Designing a minibinder against a Synechococcus DUF1830 protein

How does a small helical protein hold on to a surface where oily and charged side chains lie side by side? That is the problem posed by our target, a DUF1830 domain-containing protein from an unclassified Synechococcus. The site is built mostly of strands, and a binder that covers its hydrocarbon must also accommodate the neighboring polar groups, which are costly to take out of water.

The target sequence, possibly one domain of the protein, is: MATCQYRNSRESLVVLRCVGADQHFQEKVIFPFESWCFDCPTGSRIDVWAHGISGVELLETLPADALRAHEP

Our starting binder, 78 residues long, is: SNFYPKMSKAELKAYLGRIADIFIEHVRRKRAEGMSDKAITRAVRKDLRILLPGLAKKQGVDFAEARKDMTDYIMKNA

The two are predicted to dock like this:
Amino acid sequence: MATCQYRNSRESLVVLRCVGADQHFQEKVIFPFESWCFDCPTGSRIDVWAHGISGVELLETLPADALRAHEP
Amino acid sequence: SNFYPKMSKAELKAYLGRIADIFIEHVRRKRAEGMSDKAITRAVRKDLRILLPGLAKKQGVDFAEARKDMTDYIMKNA
């Protein structure tokens, strides 16, 4: 398990979807300039969805390791 | 890639209810921070542009009408 943080730096909401092992799935609506902290399996994929030209579009896909919070 | 998977009518209704609840809590927080209802209403309408077009299409309803109805519901119940 990894502890992750994502900050929405956009002026509009984004939706995160985290998919991982053992049918792990999380979805979070993140309002502008807010953060979300969450736990997920190592190796999980995080898709960031935002408004684009044709509606909701995939802005980026990140591995959970890219979002790890700092260790104390 | 597909943001909205195939959903039954009941699943769509449940998802819309979850979205409304998320926005209601957000409105309550913004009021507590001192933002006016007018400014909050504008922000809610803007943010619903992300989620509602695909959902309105799956429901077979007009986007502008769906956004107005959802915004009104959110503000009334917050």

Every structure and verdict here comes from prediction, and no affinity has been measured.

At the outset, the binder's loop residue Phe3 lies against target Val15, Arg17, Trp49 and Val56. Its first helix meets target Glu27, Val29, Phe31 and Glu34, and both helices touch target Leu13. We compare each variant with the parent sequence, meaning the best design so far. Replacements are always in the binder.

1. Ile22Asp and Ile50Asn together are expected to enhance affinity. In the first helix, Ile22 offers only hydrocarbon to target Val29 and Phe31. Aspartate gives up Phe31 but forms a salt bridge with target Lys28 and a hydrogen bond to the Val29 backbone, and binder Glu25 also pairs with Lys28. In the second helix, Asn50 only grazes target His51 and Gly52, where isoleucine contacts Leu13, His51 and Val56. The new polar bonds are a plausible source of the gain, though we cannot separate the replacements. Both enter the parent sequence.

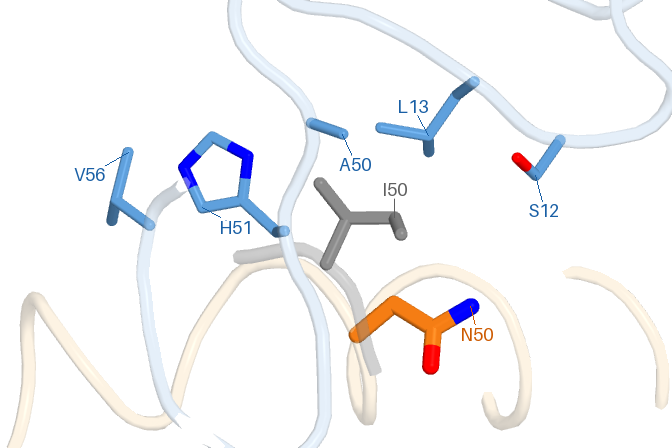
Ile50Asn near target Ser12, Leu13, Ala50, His51 and Val56, with the old side chain gray, the new one orange and target residues blue. Throughout, dashed lines are the polar contacts of just the one model drawn; a bond that most other predictions lack is treated as absent in the text.

2. His26Lys is computed to be unfavorable. Both side chains reach from the first helix to target Phe31, while at target Glu27 a salt bridge from binder Arg18 replaces the hydrogen bond from binder Tyr15. These contacts do not clearly explain the decline. Perhaps a full positive charge sits poorly beside this aromatic ring. We keep histidine.

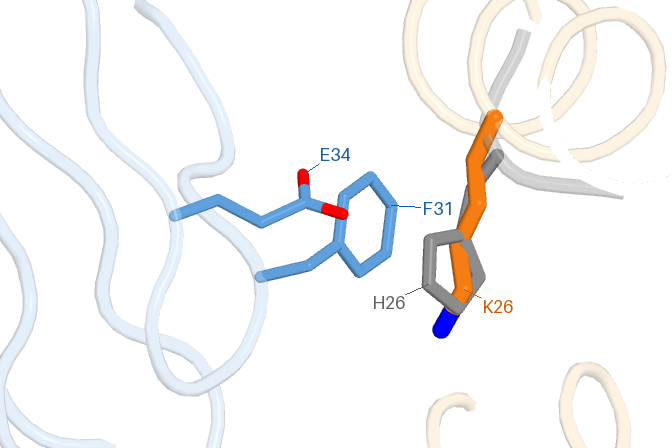
His26Lys with target Phe31 and Glu34.

3. Combining Phe23Val with Arg29His is predicted to be severely damaging. Both lie in the first helix. Valine still touches target Phe31, but with less surface to offer, and histidine loses the arginine's salt bridge to target Glu34. Binder Lys30 picks up that glutamate, apparently without making up the loss. Either replacement could be responsible, and neither is kept.

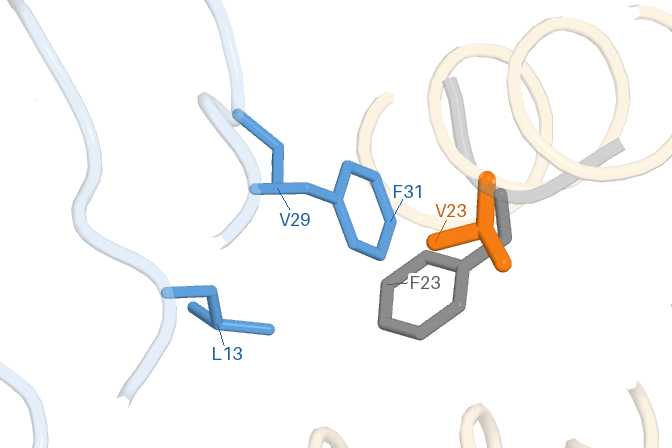
Phe23Val with target Leu13, Val29 and Phe31.

4. Phe3His with Asn50Ile is predicted to leave affinity about where it is. Histidine has no lasting contact in place of the phenylalanine's broad hold on target Val15, Arg17, Trp49, His51 and Val56, and Ile50 only skims the target. Binder Tyr15 trades target Glu27 for His51, and binder Arg18 pairs with Glu27, which may compensate. The parent sequence stands.

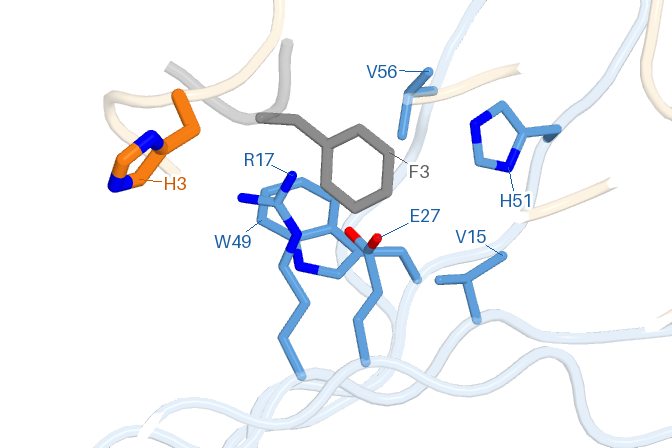
Phe3His with target Val15, Arg17, Glu27, Trp49, His51 and Val56.

5. Ile19Phe and Leu51Gly are predicted to be tolerated, with no clear gain. In the first helix, Ile19 hardly reaches the target, whereas the larger ring rests against target Leu13 and Val29. In the second helix, glycine surrenders the leucine's contact with Leu13 and makes a backbone hydrogen bond to target His51. One helix may be supplying what the other gives up. Neither replacement goes forward.

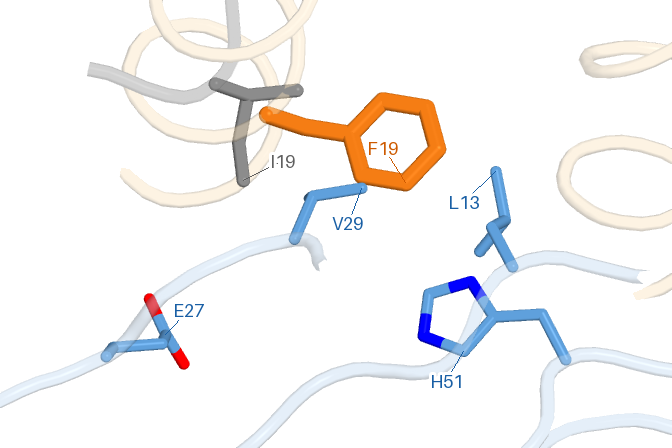
Ile19Phe with target Leu13, Glu27, Val29 and His51.

6. Tyr15Arg is expected to enhance affinity greatly. Tyrosine donates a hydrogen bond from the first helix to target Glu27; arginine makes a salt bridge there, and binder Arg18 adds another. Charge complementarity probably outweighs both the nearby positive charge of target Arg17 and the loss of hydrogen bonds from binder Phe3 and Tyr4. Here a single replacement earns the credit, and Arg15 joins the parent sequence.

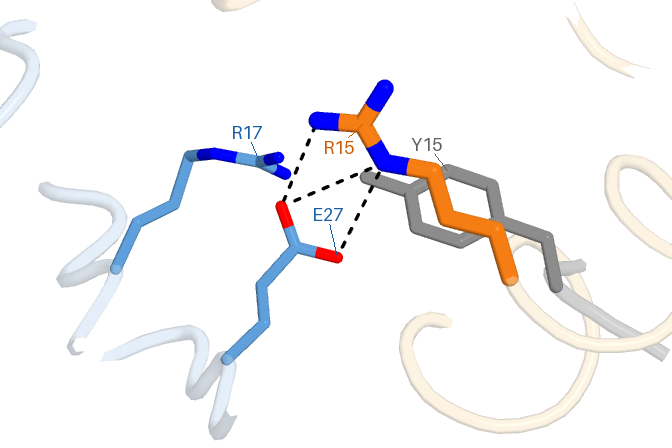
Tyr15Arg with target Arg17 and Glu27.

7. For Arg15Gln with Leu51Ile, the computed effect is essentially neutral. Glutamine keeps a hydrogen bond to target Glu27, and although both salt bridges there disappear, so does the like-charge encounter with target Arg17. Isoleucine retains target His51 and adds Leu13. So a neutral donor can apparently serve at binder position 15, at least in this pairing. The parent sequence is unchanged.

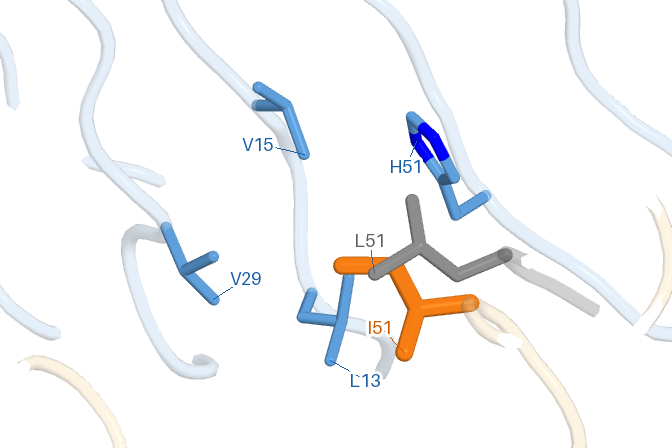
Leu51Ile with target Leu13, Val15, Val29 and His51.

8. Asn50Gln is predicted to make little difference. The longer amide shifts its contact from target Gly52 to His51, while binder Phe3 and Leu51 both lose touch with that histidine. This looks like a redistribution of contacts with no net benefit, and we retain asparagine.

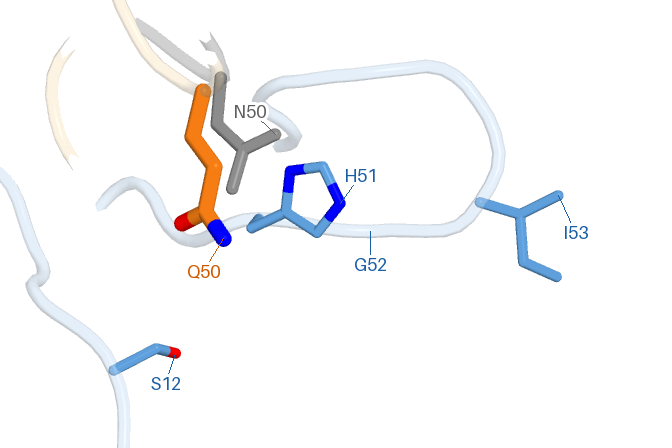
Asn50Gln with target Ser12, His51, Gly52 and Ile53.

9. Phe23Trp plus Asn50Leu is computed to be strongly unfavorable. Tryptophan extends beyond target Phe31 to Leu13 and Val29, and leucine moves from target Gly52 to His51. Yet binder Arg18 loses its salt bridge to target Glu27, and binder Phe3 loses His51. The added bulk may disturb how the binder sits, so touching more residues need not help. We discard both.

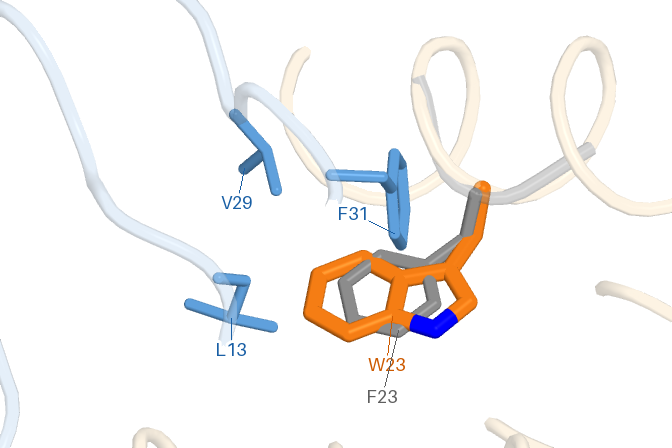
Phe23Trp with target Leu13, Val29 and Phe31.

10. His26Met is predicted to be tolerated, without improvement. Methionine contacts target Phe31 just as histidine does, and only a touch between binder Ser1 and target Trp49 disappears. Together with the lysine variant, this suggests that the position needs no ring but prefers an uncharged side chain. Histidine stays.

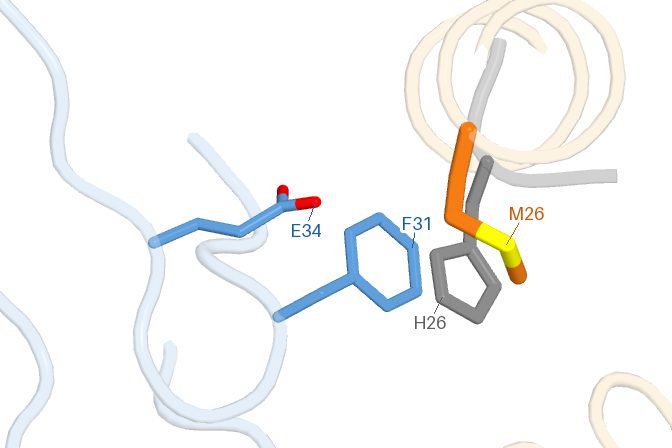
His26Met with target Phe31 and Glu34.

11. Asp22Glu is expected to reduce affinity sharply. The charge is the same and the salt bridge to target Lys28 survives, but the hydrogen bond to the target Val29 backbone is gone. So are the salt bridges from binder Arg18 and Glu25, and the contact of binder Ile19 with Val29. Aspartate seems to have just the reach to engage side chain and backbone together, and it stays.

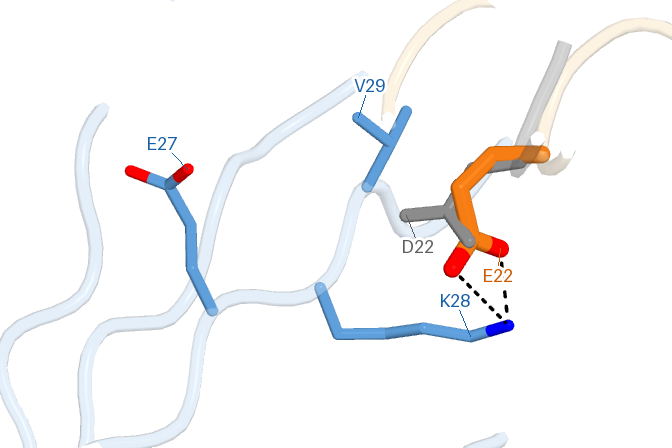
Asp22Glu with target Glu27, Lys28 and Val29.

12. Phe3Tyr with Leu51Ala is predicted to be highly damaging. The binder shifts on the target, and tyrosine makes only a backbone hydrogen bond to target Arg17, without the phenylalanine's broad ring contacts. Alanine loses target His51 and scarcely reaches Leu13. With the whole arrangement moving, we cannot assign the damage to either replacement, and both are dropped.

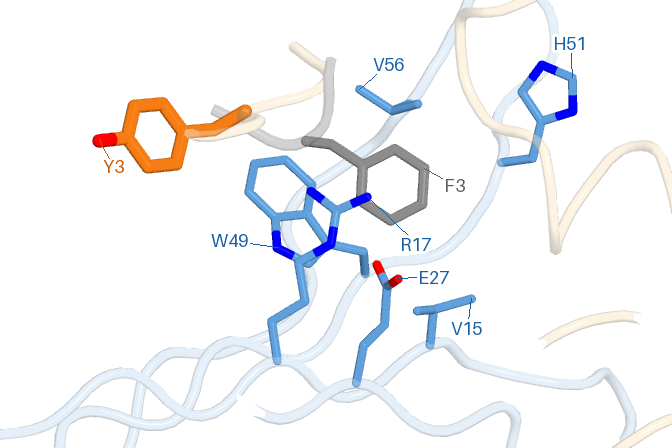
Phe3Tyr with target Val15, Arg17, Glu27, Trp49, His51 and Val56.

13. Asn50Leu and Leu51Val are computed to be very unfavorable. Leu50 gains target Leu13 and His51 in place of Gly52, but the shorter Val51 loses His51 and only brushes target Leu13 and Val15. Binder Phe3 also lets go of target Arg17 and His51. Leucine at position 50 now features in two large declines, which makes it suspect, though it is never tested alone. The parent sequence holds.

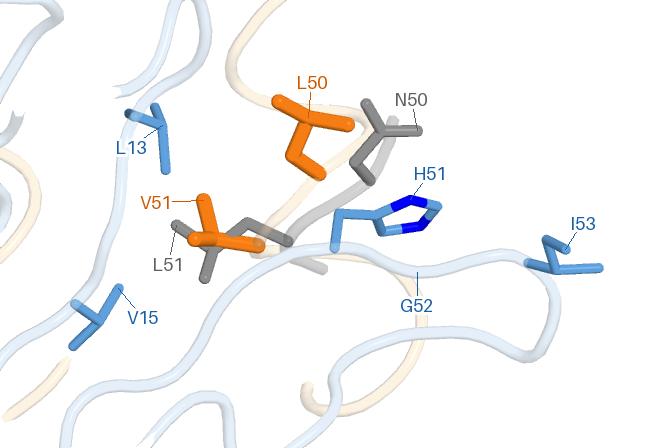
Asn50Leu and Leu51Val with target Leu13, Val15, His51, Gly52 and Ile53.

14. Phe3Tyr with Ala43Arg is predicted to be advantageous. This time tyrosine preserves the ring's contacts with target Val15, Arg17, Trp49, His51 and Val56, and adds a hydrogen bond to His51. Position 43, in the second helix, has no persistent target contact as either residue. The hydrogen bond is the visible explanation, but arginine could contribute indirectly. Both enter the parent sequence.

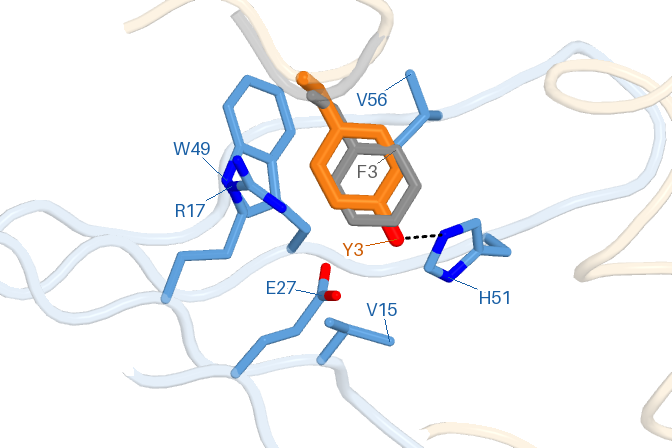
Phe3Tyr with target Val15, Arg17, Glu27, Trp49, His51 and Val56.

15. Tyr4Trp with Asp47Gly is expected to reduce affinity. In the binder's loop, tryptophan loses the tyrosine's contact with target Val56; in the second helix, glycine keeps little of the aspartate's contact with target Leu13. Binder Tyr3 redirects its hydrogen bond from target His51 to Glu27. New contacts from binder Lys30 and Arg49 seem not to compensate, and glycine may also loosen the helix. Neither is kept.

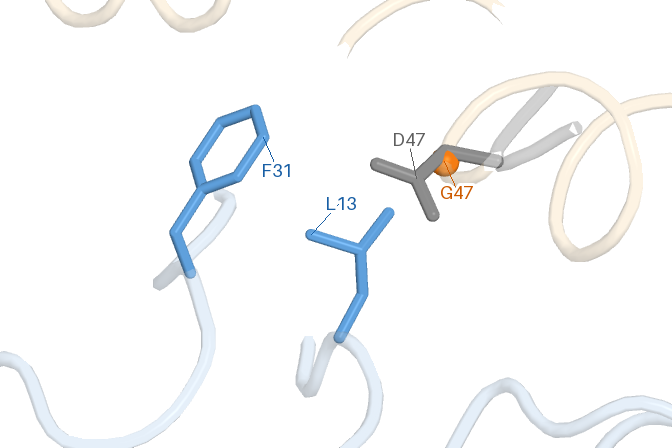
Asp47Gly with target Leu13 and Phe31.

16. Arg15Ala with Leu51Lys is predicted to be severely damaging. The complex cannot be modelled reliably, so we have no new contacts to read. Chemically, alanine cannot replace the arginine's salt bridge to target Glu27, and lysine puts a charge where leucine meets target Leu13. Either could matter, and we leave both behind.

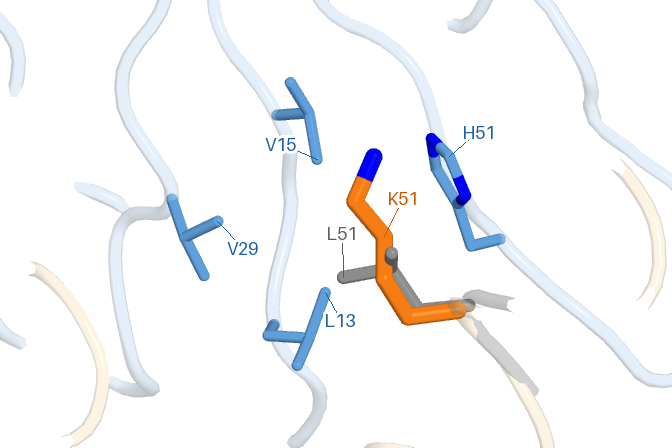
Leu51Lys with target Leu13, Val15, Val29 and His51.

17. Tyr3Phe together with Phe23Tyr is computed to be markedly unfavorable. Phe3 keeps the other ring contacts but loses target His51, hydrogen bond included. Tyr23 still meets target Phe31, with no bonding partner evident for its hydroxyl. We may be removing a useful hydroxyl and adding a costly one, though their shares are unknown. The parent sequence remains.

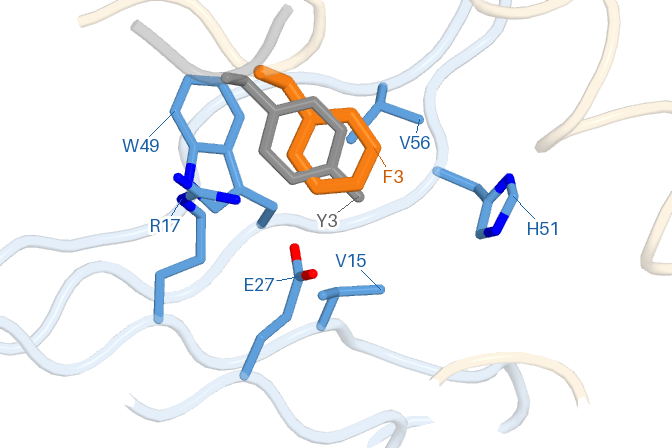
Tyr3Phe with target Val15, Arg17, Glu27, Trp49, His51 and Val56.

18. Tyr4Asn with Asp22Glu is expected to reduce affinity. Asparagine loses target Val56. Glutamate again keeps target Lys28 but misses the Val29 backbone, and the salt bridges from binder Arg18 and Glu25 again disappear, despite some new contacts elsewhere. This echoes variant 11 and supports the inference that length matters at position 22. Neither replacement is adopted.

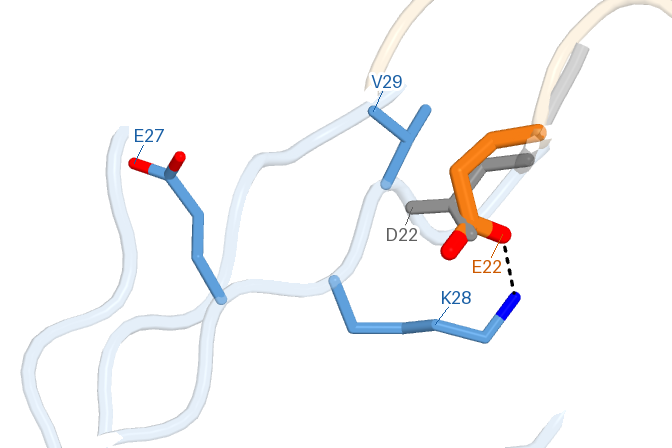
Asp22Glu with target Glu27, Lys28 and Val29.

The best design is therefore variant 14, carrying Phe3Tyr, Tyr15Arg, Ile22Asp, Ala43Arg and Ile50Asn. Its interface is modelled with confidence, and its predicted binding is far better than that of the start.

Its sequence is: SNYYPKMSKAELKARLGRIADDFIEHVRRKRAEGMSDKAITRRVRKDLRNLLPGLAKKQGVDFAEARKDMTDYIMKNA

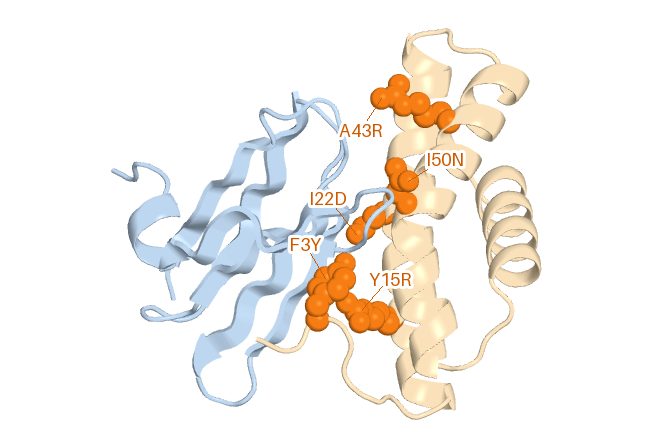
The final complex, with the target pale blue, the binder pale orange and side chains that differ from the start as orange spheres.

So what does this target want? The predictions favor a first helix that answers the charges along the target's strands: binder Arg15 and Arg18 at Glu27, Asp22 and Glu25 at Lys28, and Arg29 at Glu34. The clearest evidence is for arginine over tyrosine at position 15, where glutamine may also serve, and for aspartate over glutamate at 22, where the shorter acid also bonds to the target backbone.

Around that polar core, the predictions favor well-fitted rings and hydrocarbon. Binder Tyr3 covers the target patch around Val15 and Trp49 while bonding to His51, and Tyr4 meets Val56. Target Phe31 is best served by phenylalanine at binder position 23 and histidine or methionine at 26. In the second helix, an amide suits position 50, with leucine or isoleucine at 51 near target Leu13.

The replacements to avoid on predicted grounds are glutamate at 22 and lysine at 26. Leucine at 50, substitutes for Tyr4 or Phe23, and alanine, valine or lysine at 51 also call for caution, although that evidence comes only from paired replacements.